Student: I want to learn what makes a binder better against the DjlA N-terminal domain-containing protein, a co-chaperone from Brachyspira. I have the target and an 87-residue starting minibinder.
Target sequence: MFLSELCENIYDEDEKKKVARSLAAFMAVDNEIDEDERKQIDLIYFEMLGRPCPESTLNKILGVEKEKIITRFKKIIDDNFDPDYRQEEAKKFLFEIISCALCNNQYDDYEKEVVNAVAKKCKVDNSVVEEMKDMINTVLVLNERTNEFIFNERI
Starting binder sequence: HDRDLVEFAEEVLNVLESVFSRFVRSGYSSFRTLTFLMAEAFSNVKRVFRIILKRIRESGDDELLERLERLYRRLLRLEQRFREAAR

A model of the two together, with the target as the first chain:
């Protein structure tokens, strides 16, 4: 699993916390965390750390500025996924960031700027970023359409 | 219309097959977040098929039922391939 692979390459508990917190802060761009965002944040925490996100951490991830998020992601890449050596791992981290952005349908310009900055850091071409976005979005749309059918039993 | 239901089942299966093919070709099968989203898609499409199968069986239209059952077998074979690829 991708987050599990991150944990295998990151043995330090404190570094795992930094990764999980940075992803959570990216998802929690507004001043509130809705139920869907909370579930996604808890999934990240369970995958990285084996436990849900503490309530005290939830209050600390709100309102983190875009530039700080970008800086944190770049540092995580430099420390753990150097694209000169570990580009495949850097691509996997970028993919997770894109997944977080697409599951949280907020601040399209914000998400675009963060993703583009990280993609440049990972040395990933825009065409690959667009393919990742398209694959994720196709699956999300499929899930939305099928969920709507199931709940409506529309015939 | 029962035919519209079978067409919807085929449409969502075609989308699922297309994205699965890209999933395998692009080497993203090791990307666990996408794997979770795909697993949800397989679960949802199976549930769609089971709902439609029940209605078509009740209708007595053997031709539509046979078509839908062929599509369902395609779905199950695709899901087996997904489980193998997602290891």
């Amino acid at each position: 699993m991708f987050l599990s692979e991150l944990c295998e390459n990151i043995y330090d508990e404190d570094e795992k916390k930094k990764v999980a917190r940075s992803l959570a802060a990216f998802m929690a761009v507004d001043n509130e965390i809705d139920e869907d965002e909370r579930k996604q944040i808890d999934l990240i925490y369970f995958e990285m750390l084996g436990r849900p996100c503490p309530e005290s951490t939830l209050n600390k991830i709100l309102g983190v500025e875009k530039e700080k998020i970008i800086t944190r992601f770049k540092k995580i890449i430099d420390d753990n996924f150097d694209p000169d050596y570990r580009q495949e791992e850097a691509k996997k981290f970028l993919f997770e960031i894109i997944s977080c952005a697409l599951c949280n349908n907020q601040y399209d310009d914000y998400e675009k700027e963060v993703v583009n900055a990280v993609a440049k850091k990972c040395k990933v071409d825009n065409s690959v970023v667009e393919e990742m976005k398209d694959m994720i979005n196709t699956v999300l749309v499929l899930n939305e359409r099928t969920n709507e059918f199931i709940f409506n039993e529309r015939i | 219309h029962d035919r519209d239901l079978v067409e919807f089942a085929e449409e969502v299966l075609n989308v699922l097959e297309s994205v699965f093919s890209r999933f395998v070709r692009s080497g993203y099968s090791s990307f666990r977040t996408l794997t979770f989203l795909m697993a949800e898609a397989f679960s949802n499409v199976k549930r769609v098929f089971r709902i439609i199968l029940k209605r078509i069986r009740e209708s007595g239209d053997d031709e539509l039922l046979e078509r839908l059952e062929r599509l369902y077998r395609r779905l199950l074979r695709l899901e087996q391939r997904f489980r193998e690829a997602a290891r």
How does the starting design sit?

Tutor: One caution first: every structure and binding outcome we discuss is computed by a structure prediction model, not measured. In the model, two binder helices lie on the target. Helix 1 runs from Leu5, near target Phe149, through Val12, Val15 and Leu16 on target Leu142, to Val19 and Arg22 near target Val139 and Glu131. A loop holding Tyr28 and Phe31 follows, close to target Lys92, Phe95 and Met132. Helix 2 then returns past target Asn143 to target Phe149 and Ile150. Helix 3 has no listed contact. This design is our first reference.

Student: What is the expected binding outcome of F31E/T33I, at the end of that loop and the start of helix 2?

Tutor: Probably improved binding, so this mutant becomes the reference. Phe31 packs against target Lys92 and Phe95; Glu31 only grazes target Phe2. Thr33 hydrogen-bonds to target Glu96 and touches Ser99, whereas Ile33 packs against Phe95 and Glu96. Binder Phe23 also gains target Phe95, Met135 and Ile136. Perhaps an oily side chain at 33 suits this greasy patch, but the two mutations aren't separated.

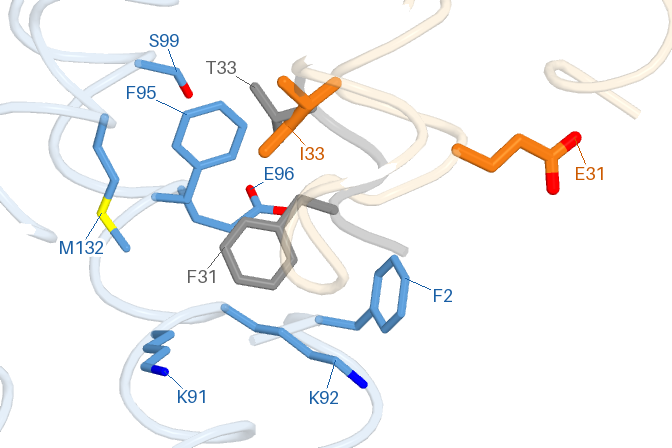
F31E and T33I near target Phe2, Phe95, Glu96 and Ser99, with old side chains gray, new ones orange and target residues blue. Only one of the repeated predictions is pictured each time, with dashes for its possible hydrogen bonds; the discussion ignores those that don't recur across predictions.

Student: Tell me whether Y28F/S30T/R55K/L78A affects how the binder binds the target.

Tutor: It seems to: predicted binding weakens, and the reference stays. In the loop, Phe28 keeps target Phe95 and Met132 but loses Lys91, Lys92 and Met135. Thr30 trades a hydrogen bond to target Glu96 for packing on Met1. Late in helix 2, Lys55 gains a salt bridge with target Glu153, while residue 78 in helix 3 touches nothing before or after. Phe23 also loses its contacts with Phe95, Met135 and Ile136, which may outweigh the new salt bridge.

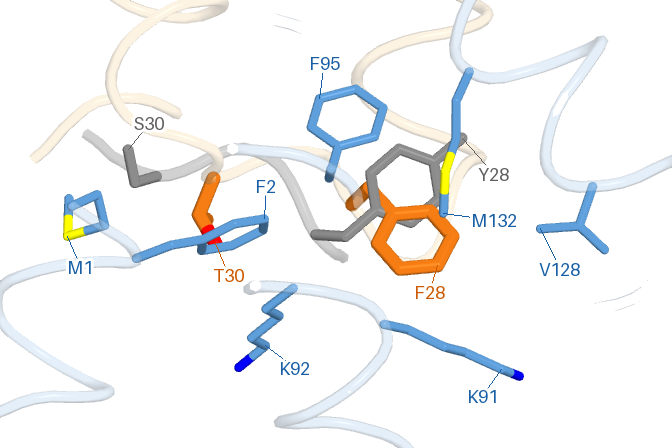
Y28F and S30T near target Met1, Phe2, Phe95 and Met132.

Student: I need a binder at least as good as the reference. Does Y28F/R47E clear that bar?

Tutor: Yes, it is predicted to match it, though the reference is kept. Phe28 holds all of Tyr28's target contacts and adds Val128. In helix 2, Arg47 packs on target Ile150 with its charge uncomfortably near target Arg154; Glu47 keeps the packing and forms a salt bridge with Arg154. That charge repair looks sensible, yet no net gain is predicted, and the contacts don't say why.

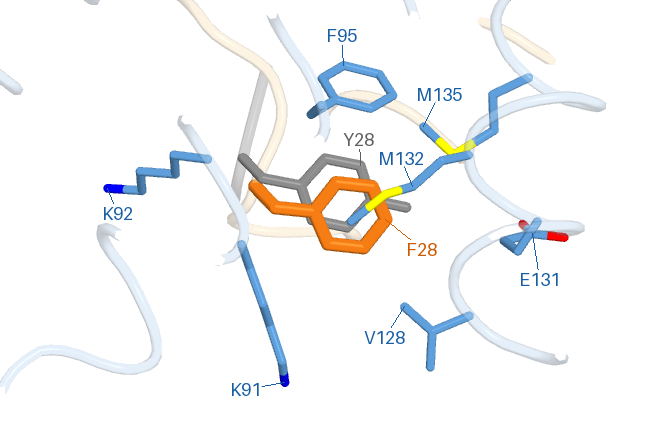
Y28F near target Lys91, Lys92, Phe95, Met132 and Met135.

Student: Suppose someone swapped in E11W/V19S/R22L/S30F. Would that be an upgrade for binding?

Tutor: No, a large predicted downgrade; the reference stands. Three of these sit on helix 1. Glu11 loses its salt bridge with target Arg145, and Trp11 merely packs there. Val19 packs on target Met135, Thr138 and Val139, which Ser19 hardly reaches. Arg22 gives up salt bridges with target Glu131 and Asp134, leaving Leu22 on Met135 alone. In the loop, Phe30 finds no steady contact. Lost charge pairing and lost oily surface probably both contribute, in unknown shares.

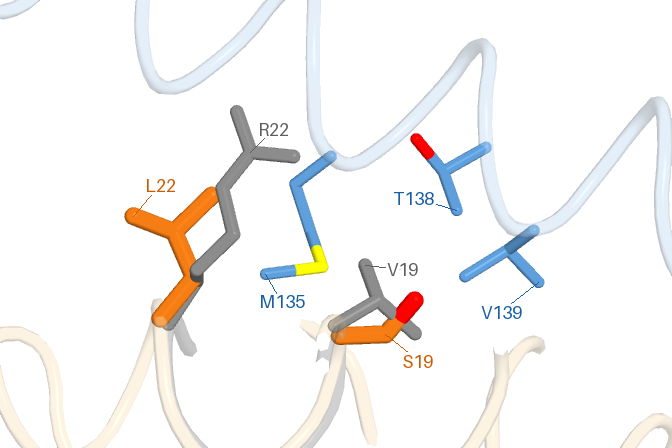
V19S and R22L near target Met135, Thr138 and Val139, with the old binder laid onto the new pose.

Student: For my report I need a short answer: what is the expected effect of S30T/F36R on binding?

Tutor: Expected to diminish binding, so the reference doesn't change. Ser30 loses its hydrogen bond to target Glu96; Thr30 keeps only a backbone-to-backbone one with Phe2. On helix 2, Phe36 packs on target Gln40, while Arg36 hydrogen-bonds to Gln40 and packs on Leu43. So residue 36 itself keeps its footing. Elsewhere, Phe23 loses target Phe95, Met135 and Ile136, and Glu31 now sits near the like-charged Glu96, a plausible penalty.

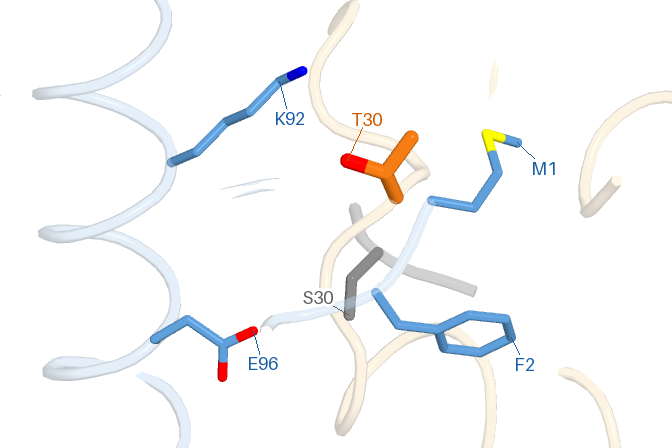
S30T near target Met1, Phe2, Lys92 and Glu96.

Student: What is the expected binding outcome of L16R/F23N/L37D/E40A?

Tutor: Probably much diminished binding, and the model no longer settles on a clear placement, so no new contacts can be read. In the reference, Leu16 and Phe23 on helix 1 pack on target Leu142 and on Phe95, Met135, Ile136 and Val139. On helix 2, Leu37 packs on target Cys103 and Glu40 on Asn143. Putting charged or polar groups at three oily positions is the likely problem, though no single mutation can be blamed. The reference remains.

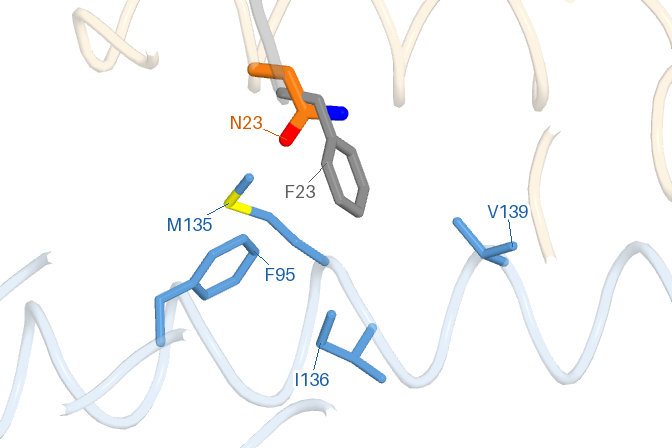
F23N near target Phe95, Met135, Ile136 and Val139, with the mutant laid onto the earlier design's pose.

Student: Tell me whether Y28R/R55Y affects how the binder binds the target.

Tutor: It seems to: binding is predicted to weaken greatly, and the reference holds. Tyr28 packs on target Lys91, Lys92, Phe95, Met132 and Met135; Arg28 has no steady contact. Tyr55, by contrast, gains packing on target Ile155. Phe23 loses Phe95, Ile136 and Val139. A positive charge beside two target lysines is a likely liability at 28.

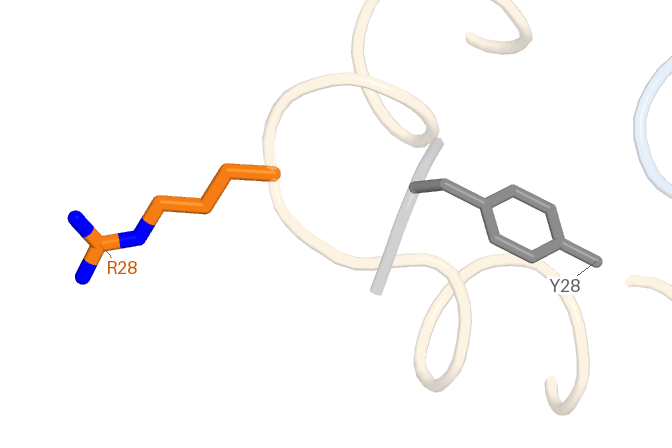
Y28R with the old binder laid onto the new pose, where no target residue is close enough to be drawn.

Student: I need a binder at least as good as the reference. Does V19R/F36V/I52L/R55H clear that bar?

Tutor: No, it is predicted to fall far short; the reference is unchanged. Arg19 does form salt bridges with target Glu131 and Asp134, but the oily contacts of Val19 go, and the whole pose shifts. Val36 moves from target Gln40 to Phe2, Leu52 loses Phe149, and His55 packs on Ile155. Val12, Val15 and Leu16 lose their listed packing on target Thr146 and Leu142. New salt bridges apparently don't repay that lost oily contact.

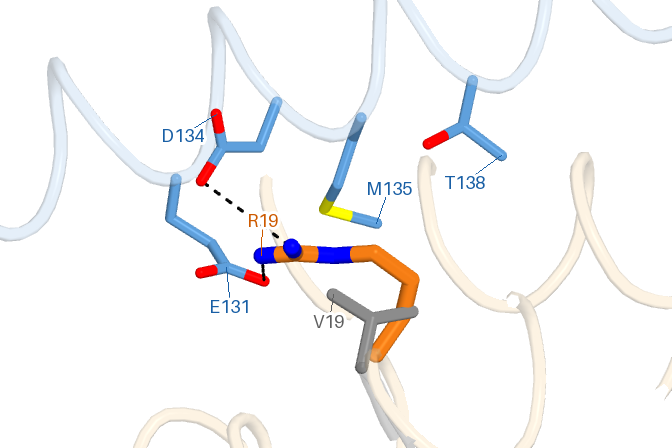
V19R near target Glu131, Asp134, Met135 and Thr138, with the old binder laid onto the new pose.

Student: Suppose someone swapped in L37V/V45W, both on helix 2. Would that be an upgrade for binding?

Tutor: No, a large downgrade is predicted, and the reference stays. Val37 packs on target Val139 instead of Cys103. Trp45 keeps Val45's packing on target Leu142 and adds packing and a hydrogen bond at Thr146. Meanwhile Val12 loses Thr146, Phe23 loses Ile136 and Ser29 loses Phe95. These modest changes don't fully explain so large a drop.

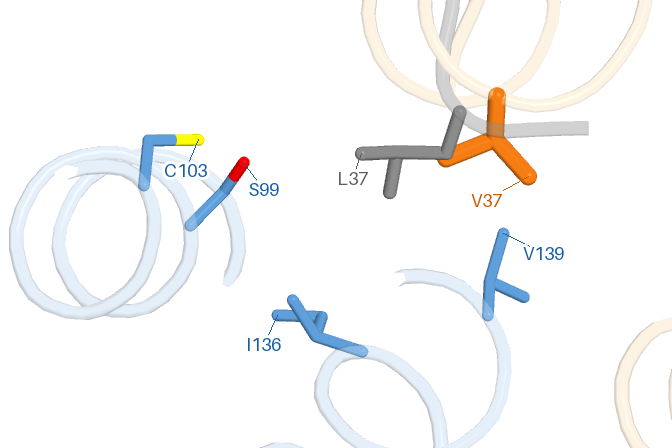
L37V near target Ser99, Cys103, Ile136 and Val139.

Student: For the report again: what is the expected effect of L5V/R32E/A41I/I52Q on binding?

Tutor: Expected to diminish binding severely, with no dependable pose to inspect, so we keep the reference. There, Leu5 and Ile52 pack on target Phe149, Arg32 packs on Leu43 and pairs with Glu96, and Ala41's backbone hydrogen-bonds to Asn143. Glu32 would bring negative charge towards target Glu96, a likely clash of charges, but the other three mutations may matter as much.

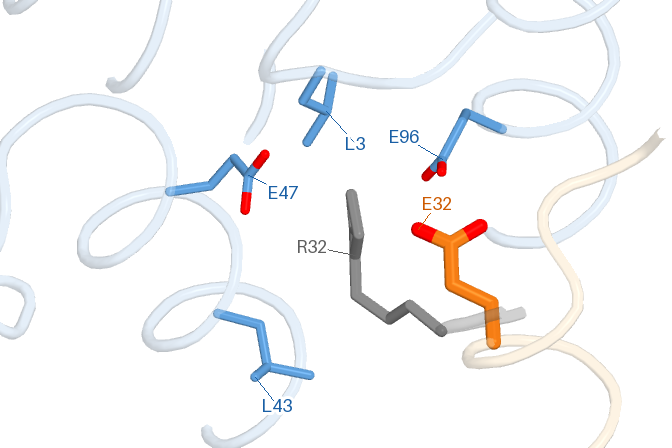
R32E near target Leu3, Leu43, Glu47 and Glu96, with the mutant laid onto the earlier design's pose.

Student: What is the expected binding outcome of Y28F/A41T/R47W/I52Y?

Tutor: Probably far weaker binding, again without a trustworthy pose; the reference carries on. The old contacts at stake are Tyr28's loop packing, Ala41's backbone hydrogen bond to target Asn143, Arg47's packing on Ile150 and Ile52's on Phe149. Y28F was part of a mutant predicted to match the reference, so suspicion falls more on the bulkier helix 2 side chains, though that is only an inference.

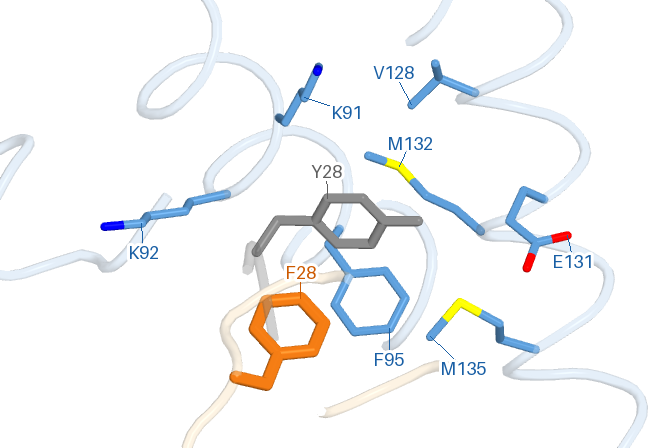
Y28F near target Lys91, Lys92, Phe95, Met132 and Met135, with the mutant laid onto the earlier design's pose.

Student: Tell me whether L5D/Y28F/I33R/F36R affects how the binder binds the target.

Tutor: It seems to: predicted binding weakens, and the reference is retained. Asp5 has only a faint hold on target Phe149, where Leu5 packs. Phe28 keeps just Phe95 and Met132. Ile33's packing on target Phe95 and Glu96 gives way to Arg33 on Ser99, and Arg36 makes only slight contact with Met1 and Leu43. Charge replacing oily side chains at 5, 33 and 36 is the probable common fault.

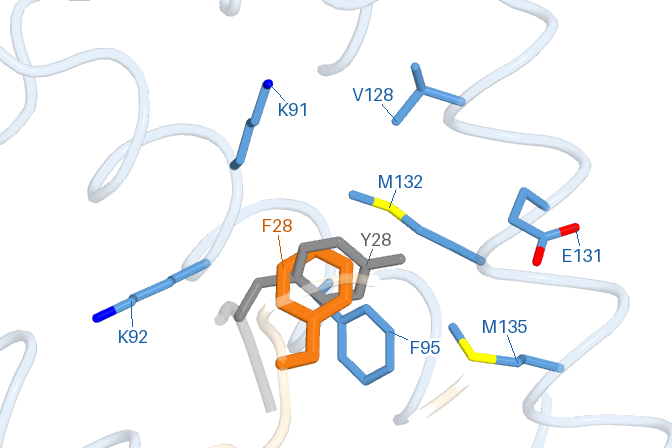
Y28F near target Lys91, Lys92, Phe95, Met132 and Met135.

Student: I need a binder at least as good as the reference. Does F23Q/E31D/R32N/M38L clear that bar?

Tutor: No, the prediction is that it falls short, so the reference stays. Gln23 just brushes target Met135, where Phe23 also packs on Phe95, Ile136 and Val139. Asp31 gains backbone-to-backbone hydrogen bonds with target Met1 and Phe2. Asn32 packs on Phe2 but loses Arg32's salt bridge with Glu96. Leu38 packs on Val139 just as Met38 does. The losses at 23 and 32 are the likelier causes.

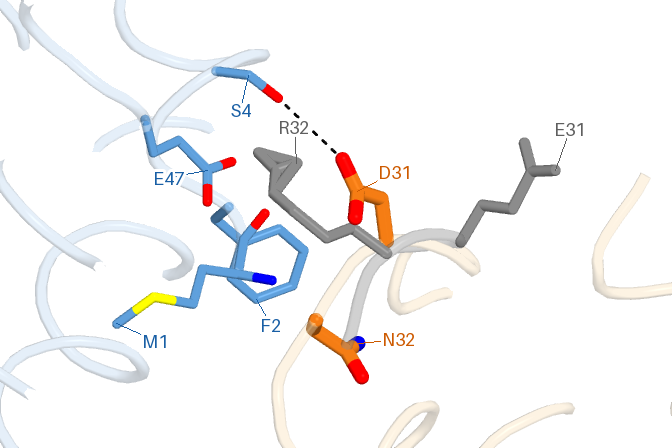
E31D and R32N near target Met1, Phe2 and Glu47, with the old binder laid onto the new pose.

Student: Suppose someone swapped in F8Y/G27W/N44M/V48F. Would that be an upgrade for binding?

Tutor: No, a large downgrade by prediction; the reference is untouched. Tyr8 still packs on target Phe149, and Phe48 keeps Thr146, Phe149 and Ile150. Trp27 even gains Phe2, Lys91, Lys92, Phe95 and Met132. But Met44 loses Asn44's hydrogen bonds to target Thr146 and Asn147, the pose shifts, and Arg22 loses its salt bridge with Glu131. Perhaps the added bulk forces the shift.

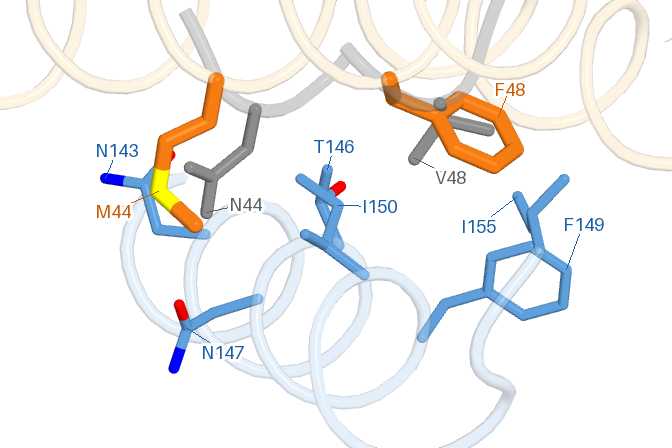
N44M and V48F near target Asn143, Thr146, Asn147, Phe149 and Ile150.

Student: For the report: what is the expected effect of F23L/S26R/E31G/L34I on binding?

Tutor: Expected to enhance binding, so this mutant becomes the reference. Leu23 keeps target Phe95 and Met135 but gives up Ile136 and Val139. Ile34, replacing a Leu with no steady contact, packs on Phe95, Ile136 and Val139. At the end of helix 1, Arg26 gains a salt bridge with target Glu131, while Arg32 gains one with Glu47. Gly31, like Glu31, makes only slight contact. Better oily cover plus charge pairing fits the gain, but the four mutations can't be ranked.

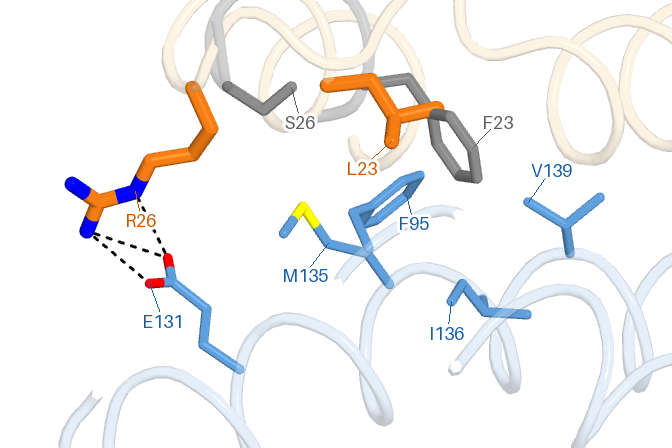
F23L and S26R near target Phe95, Glu131, Met135, Ile136 and Val139.

Student: So which design finishes best?

Tutor: That last mutant, which is predicted to bind far better than the starting design. It carries F23L/S26R/F31G/T33I/L34I relative to the start.
Final binder sequence: HDRDLVEFAEEVLNVLESVFSRLVRRGYSSGRIITFLMAEAFSNVKRVFRIILKRIRESGDDELLERLERLYRRLLRLEQRFREAAR

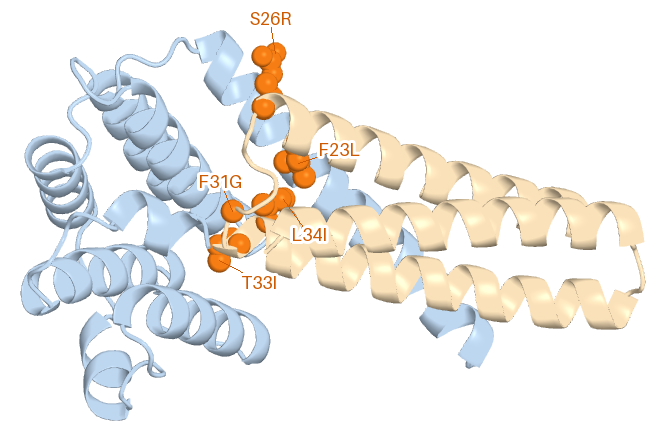
The whole final complex, with target pale blue, binder pale orange and side chains that differ from the start shown as orange spheres.

Student: What does this target want from a binder?

Tutor: The predictions favor oily side chains along both helices. Leu5, Phe8, Val12, Val15 and Leu16 on helix 1, with Val48, Ile51 and Ile52 on helix 2, cover target Leu142, Thr146, Phe149 and Ile150. Val19, Leu23, Ile33 and Ile34 cover the patch around target Phe95, Met135 and Val139. Polar or charged replacements at 5, 16, 19, 23, 33 and 37 appear only in weakened mutants, always alongside other mutations.

Charge belongs at the rim: Glu11 opposite target Arg145, Arg22 and Arg26 opposite Asp134 and Glu131, and Arg32 opposite Glu47. Position 28 favors an aromatic, with Tyr or Phe acceptable, and probably not Arg beside the target's lysines. Asn44 suits its hydrogen bonds to Thr146 and Asn147, and the backbone at 37 and 41 meets Asn143. Position 31 seems to need little contact.

Avoid giving up oily contact for a new salt bridge, and be wary of added bulk on helix 2. Because nearly every mutant combines several mutations, treat these as leanings to test one at a time.